Interviewer: What surface of the target does the binder cover?

Designer: The target is the arginine repressor of Enterobacterales. The binder, a nanobody, covers a largely hydrophobic patch of beta strands and their adjoining loops. All structures and binding effects here are computed, and none has been tested experimentally.

Interviewer: Here are the sequences, numbered sequentially rather than by an antibody scheme.

Target: MRISRLSSEKEQRQLELCQQLISHKSYHSQEQLRCDLKQHGFEAISQSTVSRLLKLLGVIKLRNAKGQKIYALSPLSLPKPNAARSVSEMVISVEHNSEFVMVHTVAGYGKAIAKILDHHAMAEILGVVAGSSVVWIAPREIRKTAQVHSRIVRVLGLT

Starting nanobody: QVQLQESGGGLVQAGGSLRLSCAASGSDSIIKMGGWYRQAPGKQREFVAISINRGTRYAGSVKGRFTISRDNAKNTVYLQMNSLEPEDTAVYYCNVFIDDGRYWGQGTQVTVSA

Folding the sequences together gives this model.
């Protein structure tokens, strides 16, 4: 119990610091990040621990305009989306009222769903807003809300 | 914690104008969707206007007379109401989507006298 609690607290501090560092600096390797974590008090931190922290944060590797690798927090970093898994599996329901279509999701997947809908560039949609577990879709014409609902169901692969 | 402050209601003669405001505080995020609804005595609340992303939509009864806008720097949604008619008399409610939630204002009375 005591060892487990200390490990959990230490891991939380490591995770928070890792997130702060990535948010404020560009890193081109895990070793650069590990060195900064060591300088901030985690002197014994291993590369395997850093790799695990990056996985927990949902950090992705990107190439910047100069061709350099950088580490970035994904727009979907708090939930850990699995690229091999369909995001549609995280949809709980697609409903509509007289004004909106609402997609309910597992917490943390709302923005991912909104991004998919934006990618499809549907002309009948006025706009899309997302929370953690809900996406609200405003039809351009209220009288076509049911049609927009059917289109969204198909786009999300729920038919 | 998000708080909404509505203002700009009141009494006006037919043909006059009012500007409603709905300011959000308690969040670092901007309003992503802002809208106005109204409820006249003895009637159900009805849609008036919505601003979402860069689009707007209006109820048929107010189109051409009312204009919704947003000011992201002030985190405020506005409803400019021109050419007011007695049938526009109602309590007006703002509704916003900000952060991860949808929030309603307390309501602002608008009364249009003949």
């Amino acid at each position: 119990m005591r060892i487990s609690r200390l490990s959990s607290e230490k891991e939380q501090r490591q995770l928070e610091l890792c997130q702060q560092l990535i948010s404020h600096k560009s890193y081109h390797s895990q070793e650069q990040l590990r060195c900064d974590l060591k300088q901030h008090g985690f002197e014994a931190i291993s590369q395997s621990t850093v790799s695990r922290l990056l996985k927990l944060l949902g950090v992705i590797k990107l190439r910047n305009a100069k061709g350099q690798k950088i580490y970035a927090l994904s727009p979907l970093s708090l939930p850990k989306p699995n690229a091999a898994r369909s995001v549609s599996e995280m949809v709980i329901s697609v409903e509509h009222n007289s004004e909106f279509v609402m997609v309910h999701t597992v917490a943390g997947y709302g923005k991912a769903i909104a991004k998919i809908l934006d990618h499809h560039a549907m002309a009948e949609i006025l706009g899309v807003v997302a929370g953690s577990s809900v996406v609200w879709i405003a039809p351009r014409e209220i009288r076509k809300t049911a049609q927009v609902h059917s289109r969204i169901v198909r786009v999300l692969g729920l038919t | 914690q998000v708080q909404l402050q509505e203002s700009g209601g009141g009494l006006v003669q037919a043909g006059g104008s009012l500007r409603l405001s709905c300011a959000a505080s308690g969040s670092d995020s901007i309003i992503k969707m802002g809208g106005w609804y109204r409820q006249a005595p003895g009637k159900q609340r009805e849609f008036v206007a919505i601003s979402i992303n860069r689009g707007t939509r209006y109820a048929g009864s107010v189109k051409g007379r009312f204009t919704i806008s947003r000011d992201n720097a002030k985190n405020t949604v506005y409803l400019q109401m021109n050419s007011l008619e007695p049938e526009d008399t109602a309590v007006y409610y703002c509704n916003v989507f900000i952060d991860d939630g949808r929030y309603w204002g307390q309501g602002t009375q608008v009364t249009v006298s003949a």

What happens with phenylalanine in place of the binder's Arg102, in CDR3?

Designer: Predicted binding is much weaker. Arg102 rests against target Trp136, and although another ring might seem a natural partner, the mutant has no reliable pose. Arginine's flexibility or charge may matter.

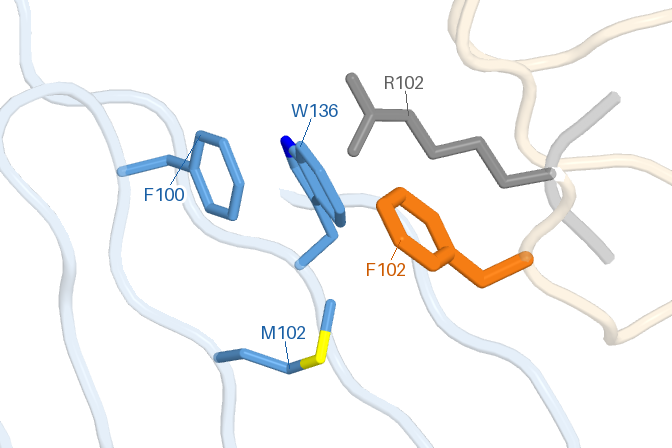
Phenylalanine in place of Arg102 near target Phe100, Met102 and Trp136, with the old side chain gray, the new orange and target residues blue. Each close-up shows one of several predicted models, with close polar atoms joined by dashes; some don't hold up in repeat predictions, and the text doesn't count them.

Interviewer: What about serine in place of Ile30 in CDR1, with glutamine in place of Gly101 in CDR3?

Designer: The pair is predicted to strengthen binding, and this mutant becomes the working design. Neither position touches the target consistently, before or after, and binder Lys32 loses its packing on target Val129, so the contacts don't explain the gain.

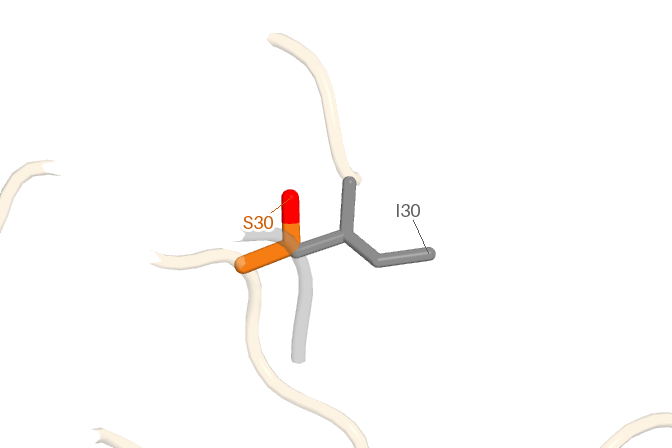
Serine in place of Ile30, with no target residue close enough to draw.

Interviewer: And glutamine in place of Phe97, in CDR3?

Designer: That is expected to reduce affinity. The ring lies against target Val129, Ala130 and Trp136, whereas glutamine keeps only Trp136. In this setting, the lost hydrophobic contact apparently goes uncompensated.

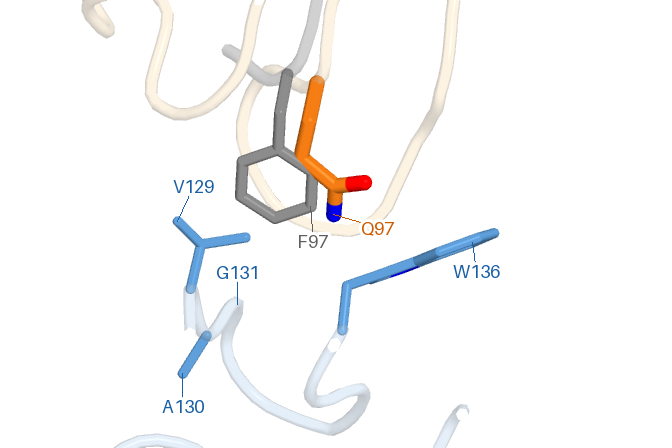
Glutamine in place of Phe97, with target Val129, Ala130, Gly131 and Trp136.

Interviewer: Suppose tryptophan goes in place of Met33, proline in place of Asn53 and aspartate in place of Phe97?

Designer: The calculation strongly disfavors that mutant and cannot place it with confidence. Met33, in CDR1, sits on target Phe100 and Val129, while Asn53, in CDR2, grazes the nearby strand. Extra bulk, a constrained backbone or charge on a hydrophobic patch could each be responsible.

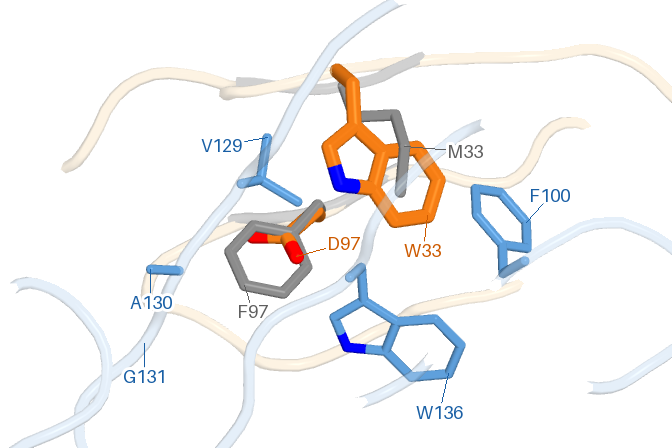
Aspartate in place of Phe97 and tryptophan in place of Met33, overlaid on the earlier pose, with target Phe100, Val129 and Trp136.

Interviewer: How does glutamine fare in place of Ile52, in CDR2?

Designer: It is predicted to weaken binding greatly, leaving no dependable pose. Isoleucine nestles against target Leu126 through Val129 and Ala138, a nonpolar surface that probably offers a polar amide little.

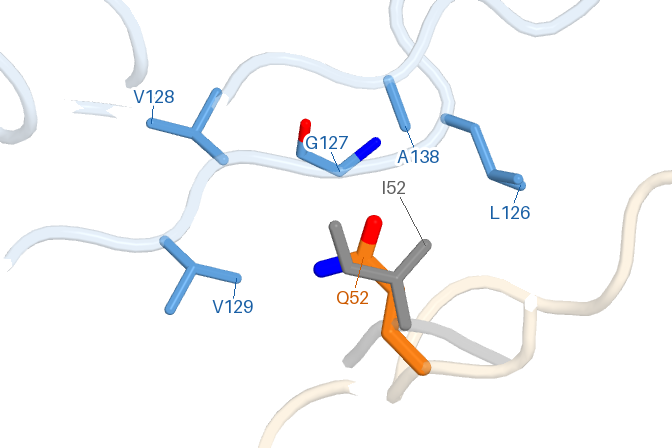
Glutamine in place of Ile52, with target Leu126 through Val129 and Ala138.

Interviewer: What about tyrosine in place of Lys32, histidine in place of Gly55 and tyrosine in place of Arg102?

Designer: Predicted binding is far weaker, and the pose is uncertain. Lys32 and CDR2's Gly55 only brush target Val129 and Leu126, respectively. An aromatic again displaces arginine from target Trp136, though this mutant can't isolate that effect.

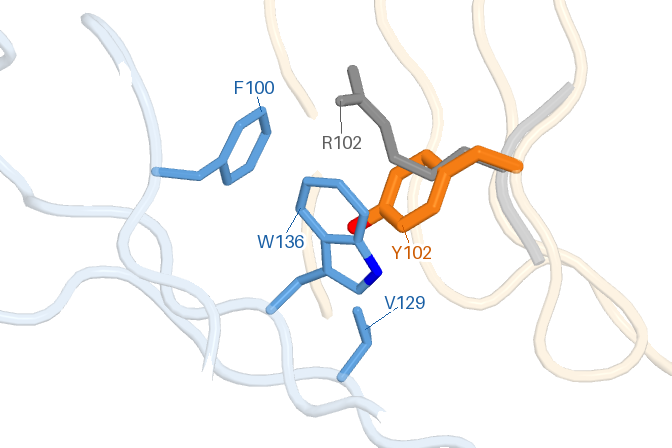
Tyrosine in place of Arg102, overlaid on the earlier pose, with target Phe100, Val129 and Trp136.

Interviewer: And leucine in place of Ile50, in CDR2?

Designer: It is expected to enhance affinity, so it joins the working design. Both side chains contact target Phe100. Leucine's different branching may fit the ring better, but the contacts show no distinction.

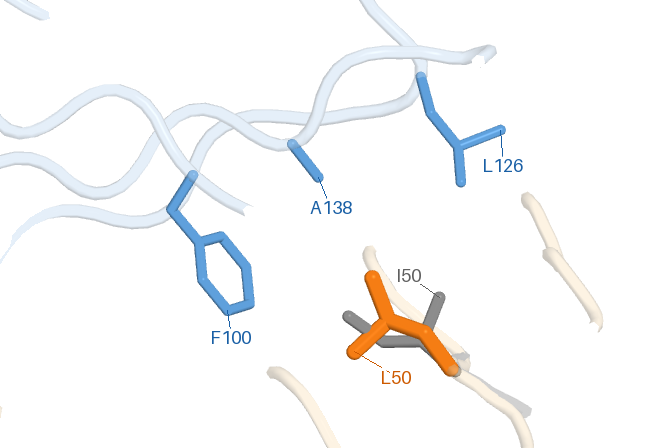
Leucine in place of Ile50, with target Phe100, Leu126 and Ala138.

Interviewer: What follows from serine in place of Asp100 and glutamine in place of Arg102, both in CDR3?

Designer: Much weaker predicted binding. Serine gives up aspartate's salt bridge to target Lys111 and only skims the loop around target Gly131. Glutamine keeps target Trp136 but lacks the contact arginine now makes with target Phe100. Either loss could contribute.

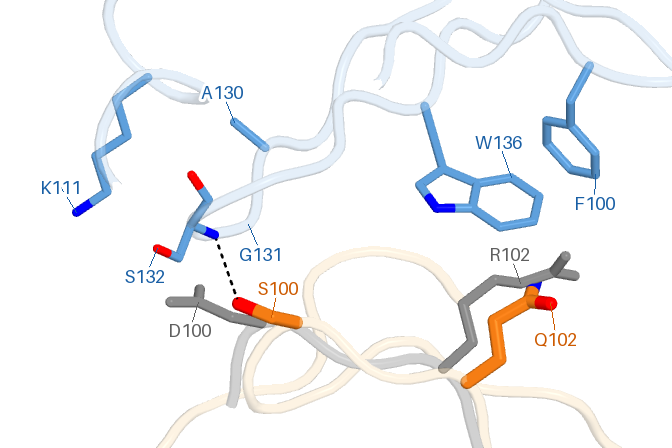
Serine in place of Asp100 and glutamine in place of Arg102, with target Phe100, Lys111, Gly131 and Trp136.

Interviewer: Take phenylalanine in place of Met33, with glutamine in place of Phe97.

Designer: This mutant is heavily disfavored by the calculation. Phe33 adds target Trp136 to methionine's contacts, and Gln97 hydrogen-bonds to that tryptophan. However, position 97 loses target Val129 and Ala130, binder Ile52 loses target Val128, and the bridge to target Lys111 disappears. New contacts alone don't guarantee a better prediction.

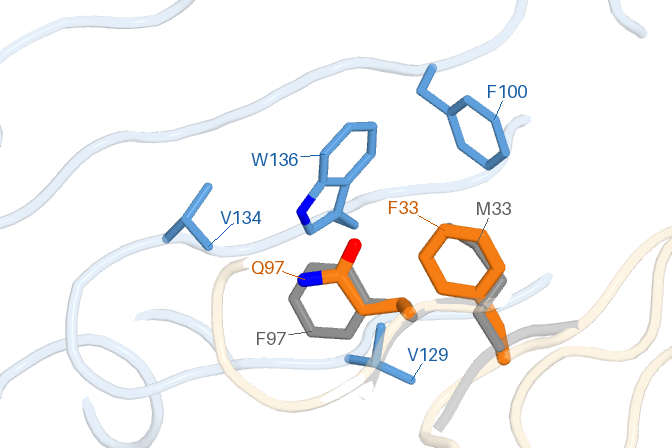
Glutamine in place of Phe97 and phenylalanine in place of Met33, with the old binder overlaid on the new pose and target Phe100, Val129, Val134 and Trp136.

Interviewer: How about phenylalanine in place of Ile52 and threonine in place of Asp100?

Designer: They are expected to reduce affinity sharply. Phe52 misses target Ala138, and Thr100 trades target Lys111 and Gly131 for Val134. Binder Leu50 also leaves target Phe100, and binder Asn53 loses a hydrogen bond to the backbone of target Val128. The larger ring may be unseating CDR2.

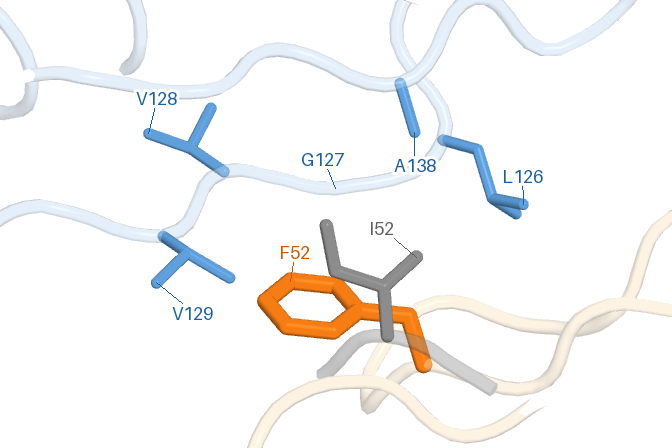
Phenylalanine in place of Ile52, with target Leu126 through Val129 and Ala138.

Interviewer: And alanine in place of Arg57, with tryptophan in place of Phe97?

Designer: Predicted binding is much weaker, with no convincing pose. Arg57, in CDR2, lies against target Leu126 and Ile142 and hydrogen-bonds to the backbone of target Pro139. Alanine cannot supply that side-chain bond, and tryptophan may also crowd the strand at target Val129.

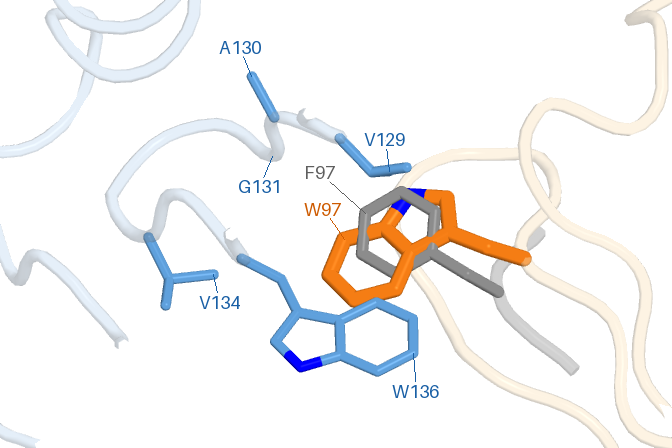
Tryptophan in place of Phe97, with target Val129, Ala130, Val134 and Trp136.

Interviewer: What does isoleucine do in place of Asp100?

Designer: It is predicted to weaken binding. It gains contact with target Val129, Ala130, Val134 and Trp136, but loses Lys111 and Gly131. Binder Phe97 meanwhile loses the first two, and binder Arg102 loses Trp136, so isoleucine seems to take over its neighbors' surface while sacrificing polar interactions.

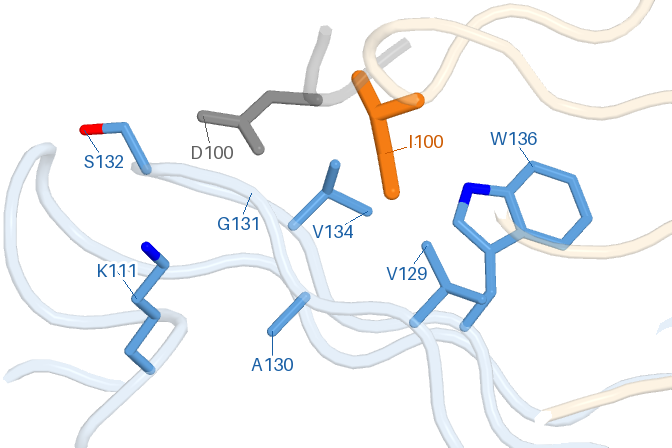
Isoleucine in place of Asp100, with target Lys111, Val129, Ala130, Val134 and Trp136.

Interviewer: What about tyrosine in place of Arg57 and leucine in place of Phe97?

Designer: The calculation disfavors them strongly and yields no trustworthy pose. Tyrosine may not reproduce arginine's bond to target Pro139, and leucine offers target Trp136 less surface than phenylalanine. Their effects can't be separated.

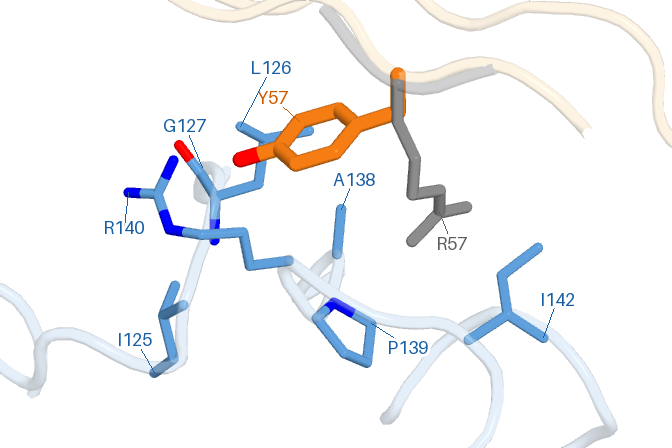
Tyrosine in place of Arg57, overlaid on the earlier pose, with target Leu126, Pro139 and Ile142.

Interviewer: Consider glycine in place of Lys32, phenylalanine in place of Met33 and isoleucine in place of Leu50.

Designer: Predicted binding is essentially unchanged, so the working design stands. Position 32 still just grazes target Val129, position 50 still meets target Phe100, and Phe33 adds target Trp136. Binder Asp100 exchanges target Lys111 for a backbone hydrogen bond at Ser132. Gains and losses may cancel.

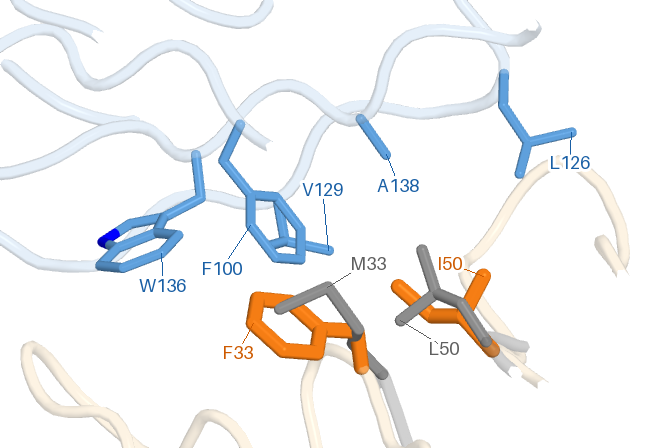
Phenylalanine in place of Met33 and isoleucine in place of Leu50, with target Phe100, Val129 and Trp136.

Interviewer: And glycine in place of Lys32, phenylalanine in place of Met33 and glutamine in place of Phe97?

Designer: Predicted binding is stronger, and this becomes the working design. Phe33 contacts target Phe100 and Trp136, and Gln97 keeps Trp136. Binder Ile52 loses two partners and the bridge to target Lys111 goes, but CDR2 reaches a target helix, where Asp118 hydrogen-bonds to binder Asn53 and forms a salt bridge with binder Arg54. Only Gly32 distinguishes this from the disfavored Phe33 and Gln97 mutant, so glycine matters in this setting, perhaps by letting the loops settle differently.

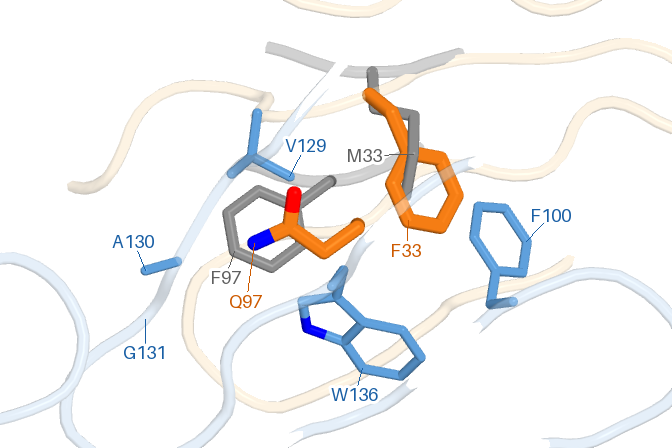
Glutamine in place of Phe97 and phenylalanine in place of Met33, with target Phe100, Val129 and Trp136.

Interviewer: Which design is best overall?

Designer: That one, carrying Ser30, Gly32, Phe33, Leu50, Gln97 and Gln101. Its interface is confidently modeled, and its predicted binding is far stronger than at the start.

Final nanobody: QVQLQESGGGLVQAGGSLRLSCAASGSDSSIGFGGWYRQAPGKQREFVALSINRGTRYAGSVKGRFTISRDNAKNTVYLQMNSLEPEDTAVYYCNVQIDDQRYWGQGTQVTVSA

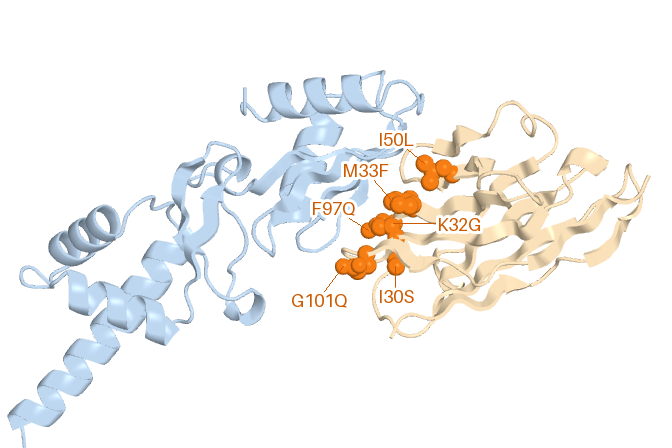
The final complex, with the target pale blue, the binder pale orange and side chains that differ from the start as orange spheres.

Interviewer: So what does this target want from a binder?

Designer: The predictions favor a hydrophobic center: binder Phe33 and Leu50 on target Phe100, and Ile52 along the strand from target Leu126 to Val129. Polar groups surround it. Binder Arg57 bonds to target Pro139, Asn53 and Arg54 engage target Asp118, and Asp100 hydrogen-bonds along target Ser132 to Val134. Binder Arg102 covers target Trp136 and pairs with target Glu99, which framework Tyr37 also hydrogen-bonds, while framework Phe47 meets target Ile142.

The calculations argue against glutamine at binder position 52, phenylalanine at 102 and isoleucine at 100, and every mutant lacking Arg57 fares poorly, though each carries another replacement. Glutamine at 97 is favored only alongside Gly32 and Phe33, so those three are best kept together.